Designing a minibinder for SsrA-binding protein

The target is bacterial SsrA-binding protein, which helps rescue stalled ribosomes. Its binding site combines strands bearing hydrophobic side chains with charged loops and helices.

Target sequence: MEIKNKKANFDYYIEETLECGIELKGTEIKSLRKGSGDLKDTFCLIRKNEVYLVNMYIARYEEGNQFNHQERRTRKLLLHKNEIKKLKEKIEREGYSLVPLKAYLVNNKVKVLIGVGKGKKLYDKRQTIKERDLKRENAILK

The starting binder has 63 residues and three helices: EDFDIDEFIKLAAKLLRKIKEYGGEEYAMKFIYFLQRKIDKFDSEEEFVKAIKEMFEEYKKNQ

Structure prediction before any mutation:
């Protein structure tokens, strides 16, 4: 089983990678073993010295009942504290981002490969989000 | 009233989808970049909204 974030290599120059664990529910593990997951529109965030994998789709497991998972729930990546500190320092550099690259099995455990990469167009100063659309997003936030 | 990391992240994911619908992958990348650099600095939804507005104003100035 291997689920790739195909767009990562189109959008970023990946300079280094790190293999992480991931906190999963039993139904999520079962679905992933079937290959029923998707990394489209997935991103990583570091907050309060934890790394979160946001928006990853894992299909509900057919035999799961009331204990089934929410498909796109936020999940915590498992890293050592010193690894998280180093990642945080690396993405503080201008133009650098933390990118989920793939999810796969290693010794029957689900792992996620993340990369430190430079966005190919993150410094395009000509790109701005129009004020009109920010007004719409403010309404949603309220 | 207190900031909830799960609710904040859900809001960020919702915004990402809308930004991608508007401006495609390039805008989505810019929003993710913004989030990754600022997420540890927000204590409330109000601070988050303010920071997003500031991000858009700064991009408008950097022509």
């Amino acid at each position: 089983m291997e689920i790739k974030n195909k767009k990562a290599n189109f959008d970023y120059y990946i300079e280094e990678t790190l293999e992480c664990g991931i906190e999963l529910k039993g139904t999520e593990i079962k679905s992933l073993r079937k290959g029923s997951g998707d990394l489209k529109d997935t991103f990583c965030l570091i907050r309060k010295n934890e790394v979160y994998l946001v928006n990853m789709y894992i299909a509900r497991y057919e035999e799961g009942n009331q204990f089934n998972h929410q498909e796109r729930r936020t999940r915590k990546l498992l890293l050592h504290k010193n690894e998280i500190k180093k990642l945080k320092e690396k993405i503080e550099r201008e133009g650098y981002s933390l990118v989920p690259l793939k999810a796969y099995l290693v010794n029957n455990k689900v792992k996620v490969l993340i990369g430190v990469g430079k966005g190919k167009k993150l410094y395009d100063k000509r790109q701005t989000i129009k004020e009109r659309d920010l007004k719409r997003e403010n309404a949603i936030l309220k | 009233e207190d900031f909830d990391i799960d609710e904040f992240i859900k809001l960020a994911a919702k915004l990402l989808r809308k930004i991608k619908e508007y401006g495609g992958e390039e805008y989505a990348m810019k929003f993710i970049y913004f989030l990754q650099r600022k997420i540890d600095k927000f204590d409330s939804e109000e601070e988050f909204v303010k920071a997003i507005k500031e991000m858009f104003e700064e991009y408008k100035k950097n022509q």

All structures and binding outcomes here are computed predictions, not experimental measurements. Each step mutates the incumbent, the best design so far, and is compared with it. Mutated residues belong to the binder; the residues they touch belong to the target.

1. Problem: What does Tyr59His + Asn62Asp do in helix 3?

Solution: The ranking is essentially unchanged, so the incumbent stays. His59 gains contact with target Thr128, to no evident benefit, while position 62 has no lasting partner before or after.

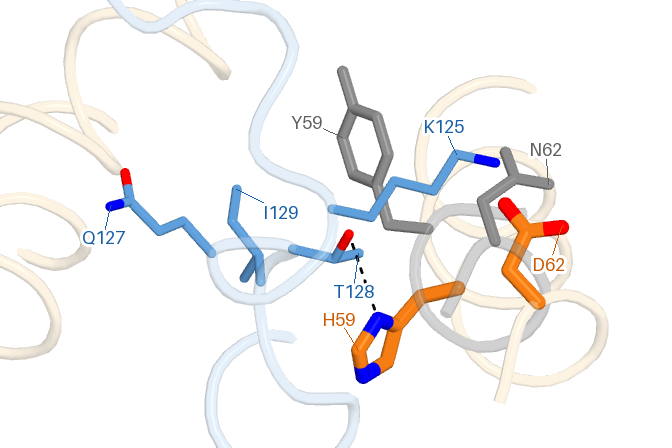
Tyr59His near target Thr128 and Ile129, with the old side chain gray, the new one orange and target residues blue. Dashes in these pictures mark polar contacts in a single prediction; some don't hold up in repeat predictions, and the text doesn't count them.

2. Problem: How does Ile9Leu + Ala13Lys fare in helix 1?

Solution: It ranks better and becomes the incumbent. The binder repositions, with Leu9 keeping target Leu45 and Val54 but leaving Tyr52 and Thr74. Where alanine only grazed the surface, Lys13 lies against Val54 and hydrogen-bonds to the Arg72 backbone. Its longer reach may help, though neither mutation is tested alone.

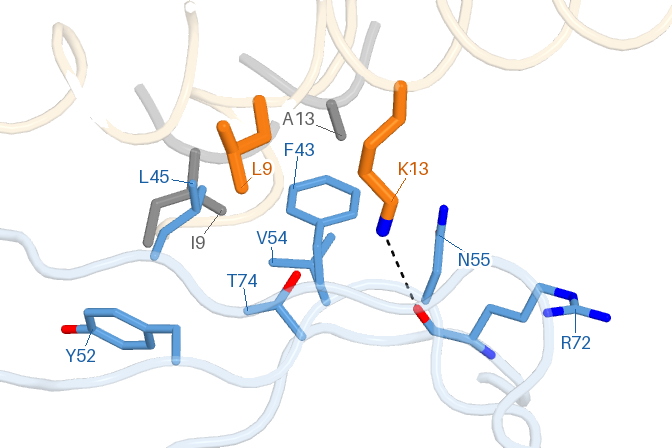
Ile9Leu and Ala13Lys with target Leu45, Val54 and Arg72.

3. Problem: What follows from Ile5Thr + Leu16Phe + Ile32Val + Ile39Ala in helices 1 and 2?

Solution: Predicted affinity is higher, and all four carry forward. Thr5 trades target Thr74 for Arg47, and the broader Phe16 covers Asp41 as well as Phe43. Val32 retains Phe43; Ala39 loses side-chain packing but keeps its backbone hydrogen bond to Arg47. The smaller residues may let the binder settle into its new position.

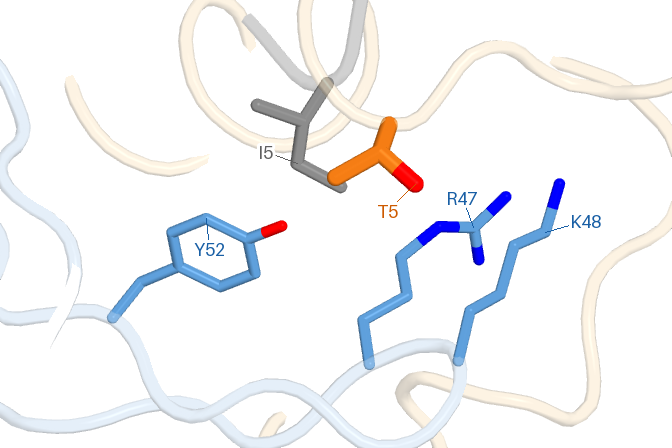
Ile5Thr near target Arg47 and Tyr52, with the old binder overlaid on the new pose.

4. Problem: What is the effect of Leu35Ile + Lys53Met in helices 2 and 3?

Solution: The calculation shows no preference, and the incumbent stands. Ile35, similarly hydrophobic, preserves the contact with target Leu45. Met53 loses the lysine's contact with Leu141.

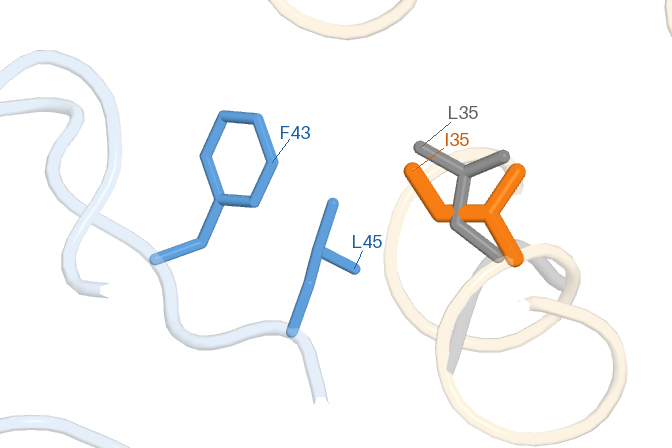
Leu35Ile beside target Phe43 and Leu45.

5. Problem: How does Phe8Lys + Glu26Ile in helices 1 and 2 compare?

Solution: This poorer predicted binder is discarded. Phe8 lay against target Leu45 and Arg47; Lys8 loses the former and brings positive charge near the latter as the binder moves. That repulsion may outweigh any benefit from Ile26, which removes a like-charge pairing with Asp124 and touches Lys121.

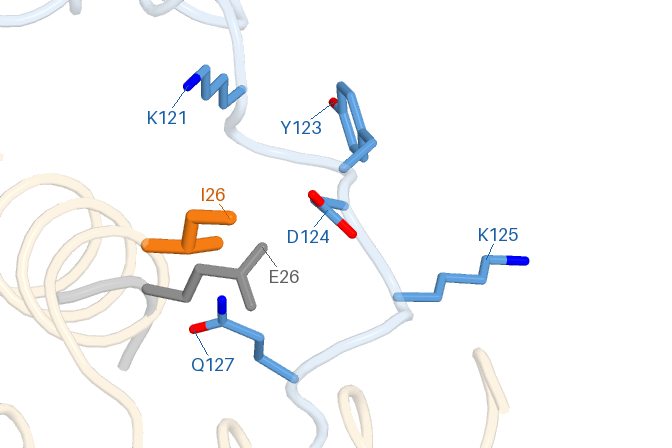
Glu26Ile near target Lys121 and Asp124.

6. Problem: What happens with Leu15Lys + Phe42Ile, in helix 1 and the loop after helix 2?

Solution: The pair is expected to enhance affinity and is kept. Leu15 rested against target Ile140, whereas Lys15 hydrogen-bonds to its backbone. Ile42 makes a backbone hydrogen bond to Arg47, which Phe42 hardly reached. Either new bond could contribute.

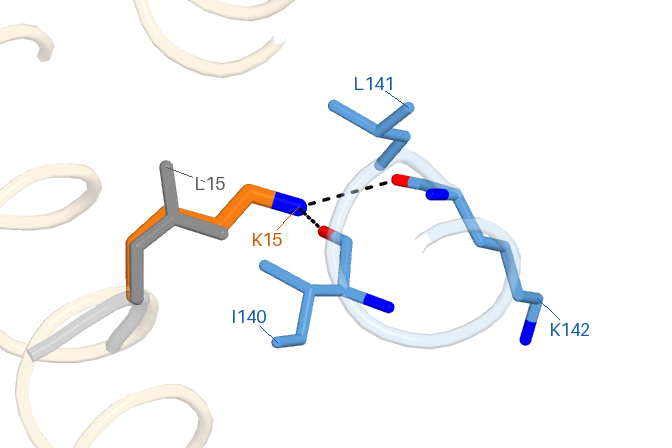
Leu15Lys near target Ile140, Leu141 and Lys142.

7. Problem: Where does Phe8Asp + Lys18Asp in helix 1 rank?

Solution: It ranks level with the incumbent, which remains. Asp8 replaces aromatic packing with a salt bridge to target Arg47, but Asp18 loses Ile140. The binder also shifts, pulling its Thr5 off Arg47 and Tyr52. Gains and losses may cancel.

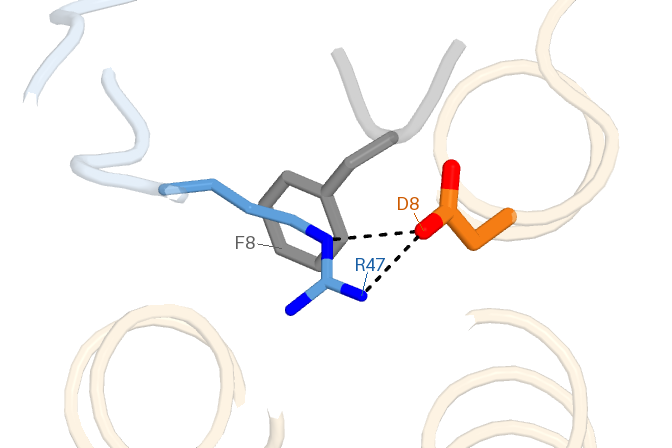
Phe8Asp near target Arg47, with the old binder overlaid on the new pose.

8. Problem: What does Phe16Met + Phe56Tyr do in helices 1 and 3?

Solution: Predicted affinity is lower, so neither is kept. Met16 holds target Phe43 but loses Asp41, while Tyr56 touches Glu137 and Ile140 as phenylalanine did. Losing the broad ring at 16 may matter, as may placing a hydroxyl at 56.

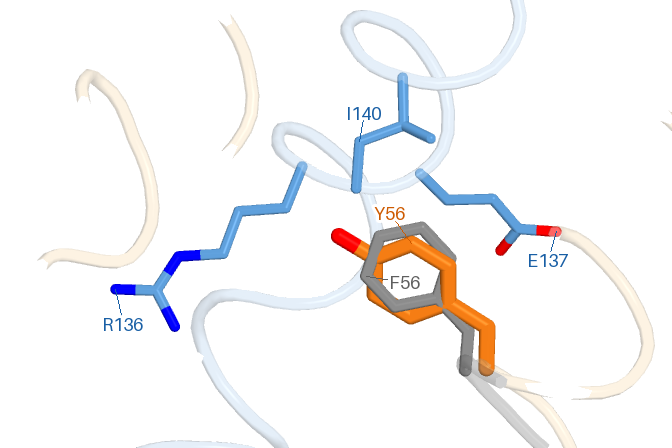
Phe56Tyr beside target Glu137 and Ile140.

9. Problem: How does Leu9Ala + Tyr33Phe fare in helices 1 and 2?

Solution: The ranking holds steady, as does the incumbent. Ala9 keeps target Thr74 but loses Tyr52. Lacking a hydroxyl, Phe33 gives up the hydrogen bond to the Gly95 backbone and touches Leu122 instead of Gly95 and Tyr96. The lost contacts seem replaceable.

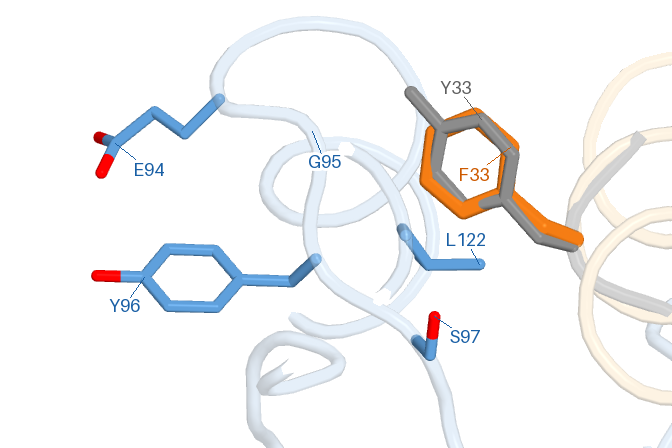
Tyr33Phe near target Gly95, Tyr96 and Leu122.

10. Problem: What comes of Thr5Leu + Arg37Trp in helices 1 and 2?

Solution: The calculation disfavors it, and it is dropped. Leu5 still touches target Arg47 and Tyr52 but loses threonine's hydrogen bond to Arg47. Arg37 bonded to the backbone of Ile91, Glu92 and Arg93; Trp37 merely leans on Glu92. Packing appears a poor substitute for these polar contacts.

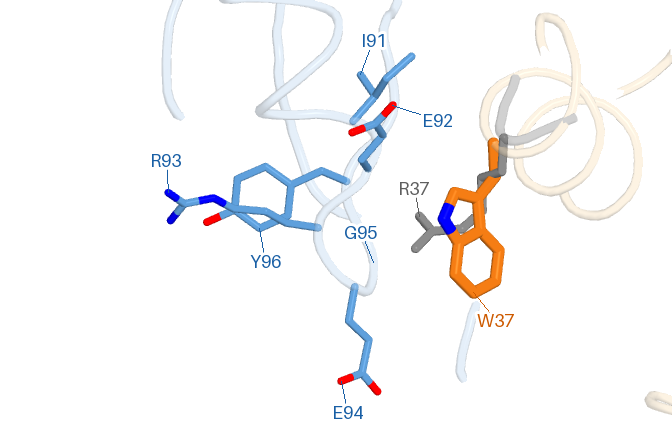
Arg37Trp near target Ile91, Glu92 and Arg93.

11. Problem: How does Leu35Arg + Phe56Tyr in helices 2 and 3 compare?

Solution: It ranks far worse and is set aside. Arg35 loses target Leu45, and the binder moves. Tyr56 gains a hydrogen bond to the Asp133 backbone but leaves Ile140. Since Phe56Tyr accompanied a smaller decline in step 8, charge at hydrophobic position 35 is the likelier main cause.

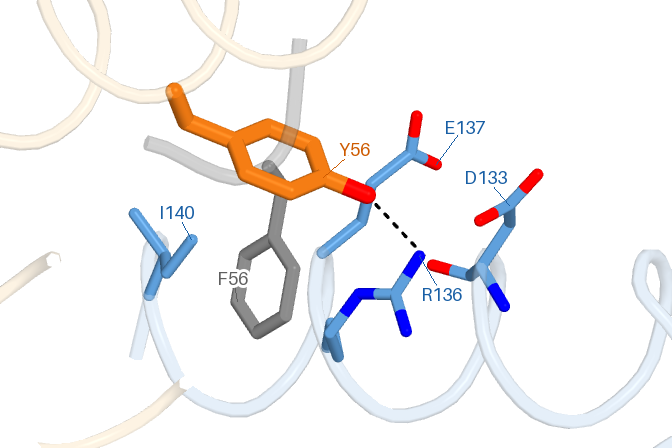
Phe56Tyr near target Asp133, Glu137 and Ile140.

12. Problem: What is the effect of Met29Lys + Arg37Lys in helix 2?

Solution: This better predicted binder takes over as incumbent. Lys29 keeps methionine's contacts with target Asp11 and Tyr12, loses Leu122 and adds a salt bridge to Asp11. Lys37 still bonds to the Ile91 and Glu92 backbone, though no longer to Arg93. The new charge pair plausibly helps, but is not isolated.

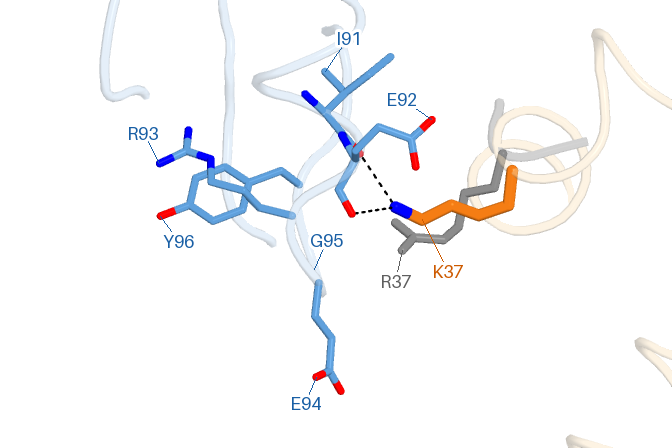
Arg37Lys near target Ile91, Glu92 and Arg93.

13. Problem: What follows from Lys20Leu + Lys60Arg in helices 1 and 3?

Solution: Predicted affinity is about the same, leaving the incumbent in place. Leu20 sheds both a salt bridge to target Asp41 and a like-charge pairing with Lys40. Arg60 gains a salt bridge to Glu137 but brings its charge near Arg132. Each exchange may roughly balance.

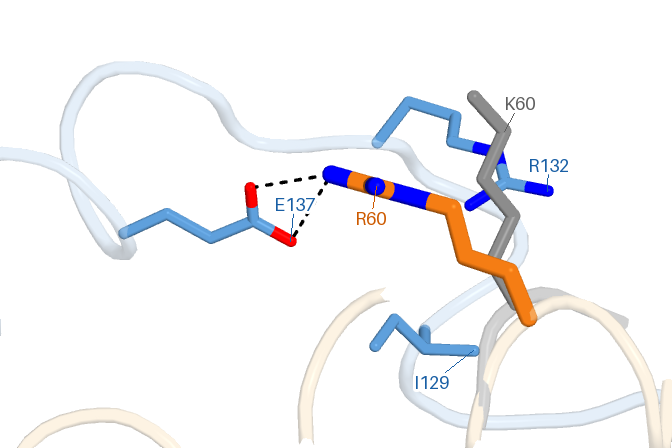
Lys60Arg near target Arg132 and Glu137.

14. Problem: Where does Leu35Thr + Gln36Tyr in helix 2 rank?

Solution: It ranks much worse and is not retained. The small, polar Thr35 loses target Leu45. Tyr36 touches Phe43 and Leu45 but forfeits glutamine's contact with Ile91 and its hydrogen bond to the Ile46 backbone. Both losses may loosen the hold on this strand.

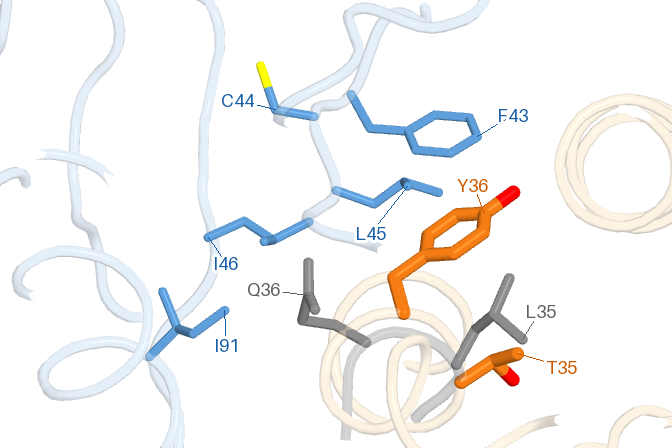
Gln36Tyr and Leu35Thr beside target Phe43, Leu45 and Ile46.

15. Problem: What happens with Asp40Asn + Ile42Leu, in helix 2 and the following loop?

Solution: The pair is expected to reduce affinity, so the incumbent stays. Asn40 still hydrogen-bonds to the backbone of target Lys48 but, being neutral, loses the salt bridge to Lys88. Leu42 preserves the backbone bond to Arg47, suggesting that the missing charge matters more.

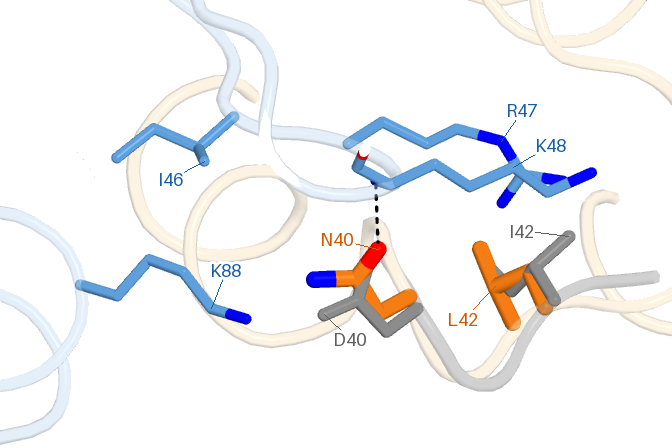
Asp40Asn and Ile42Leu near target Arg47, Lys48 and Lys88.

16. Problem: What does Phe8Arg + Tyr22Glu + Lys29Phe + Asp43Ser do across helices 1 and 2 and the following loop?

Solution: Predicted affinity is far lower, and the set is discarded. In a displaced binder, Arg8 leaves target Arg47, and Glu22 loses tyrosine's contacts with Asp133, Arg136, Glu137 and Ile140. Phe29 touches more surface but gives up the Asp11 salt bridge, while Ser43 loses those to Arg47 and Lys48. No single mutation can be blamed.

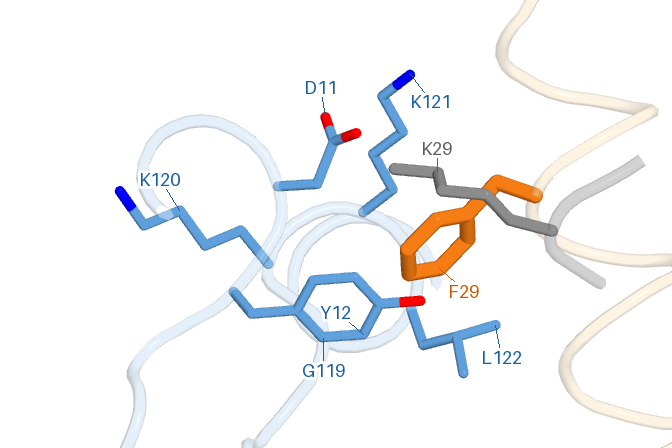
Lys29Phe near target Asp11, Tyr12 and Leu122.

17. Problem: How does Phe16Tyr + Asp40Gln fare in helices 1 and 2?

Solution: It ranks worse and is dropped. Tyr16 keeps the ring's contacts and adds a hydrogen bond to target Asp41. Gln40, however, loses the Lys48 hydrogen bonds and the Lys88 salt bridge. Together with step 15, this suggests that position 40 needs its negative charge.

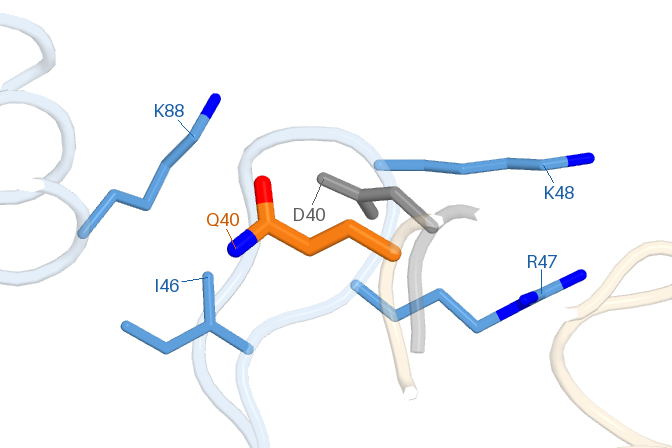
Asp40Gln near target Lys48 and Lys88.

The overall best design comes from step 12 and includes the mutations from steps 2, 3 and 6. It ranks far better than the start, and its interface is predicted with confidence.

Final sequence: EDFDTDEFLKLAKKKFRKIKEYGGEEYAKKFVYFLQKKADKIDSEEEFVKAIKEMFEEYKKNQ

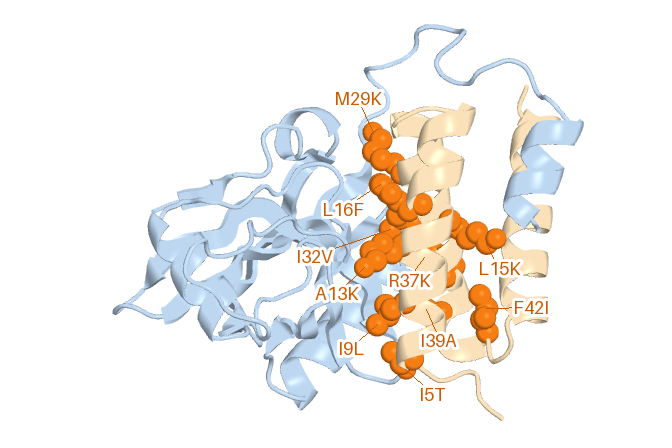
The final complex, with the target pale blue, the binder pale orange and side chains that differ from the start as orange spheres.

Because mutations came in groups, each position's preference is an inference. The predictions favor hydrophobic cover for target Phe43 and Leu45, from binder Phe16, Val32 and leucine or isoleucine at 35. They also favor binder Tyr22 and Phe56 against the target helix bearing Glu137 and Ile140.

Around these patches, the favored binder matches charges: Lys29 with target Asp11, Asp40 with target Lys88, and Asp43 with target Arg47 and Lys48. Binder Thr5 hydrogen-bonds to target Arg47, while binder Lys13, Lys15, Gln36 and Lys37 use long polar side chains to reach the target's backbone.

The predictions argue against positive charge at binder position 8, polar or charged residues at 35, bulky aromatics at 36 or 37, tyrosine at 56 and a neutral amide at 40.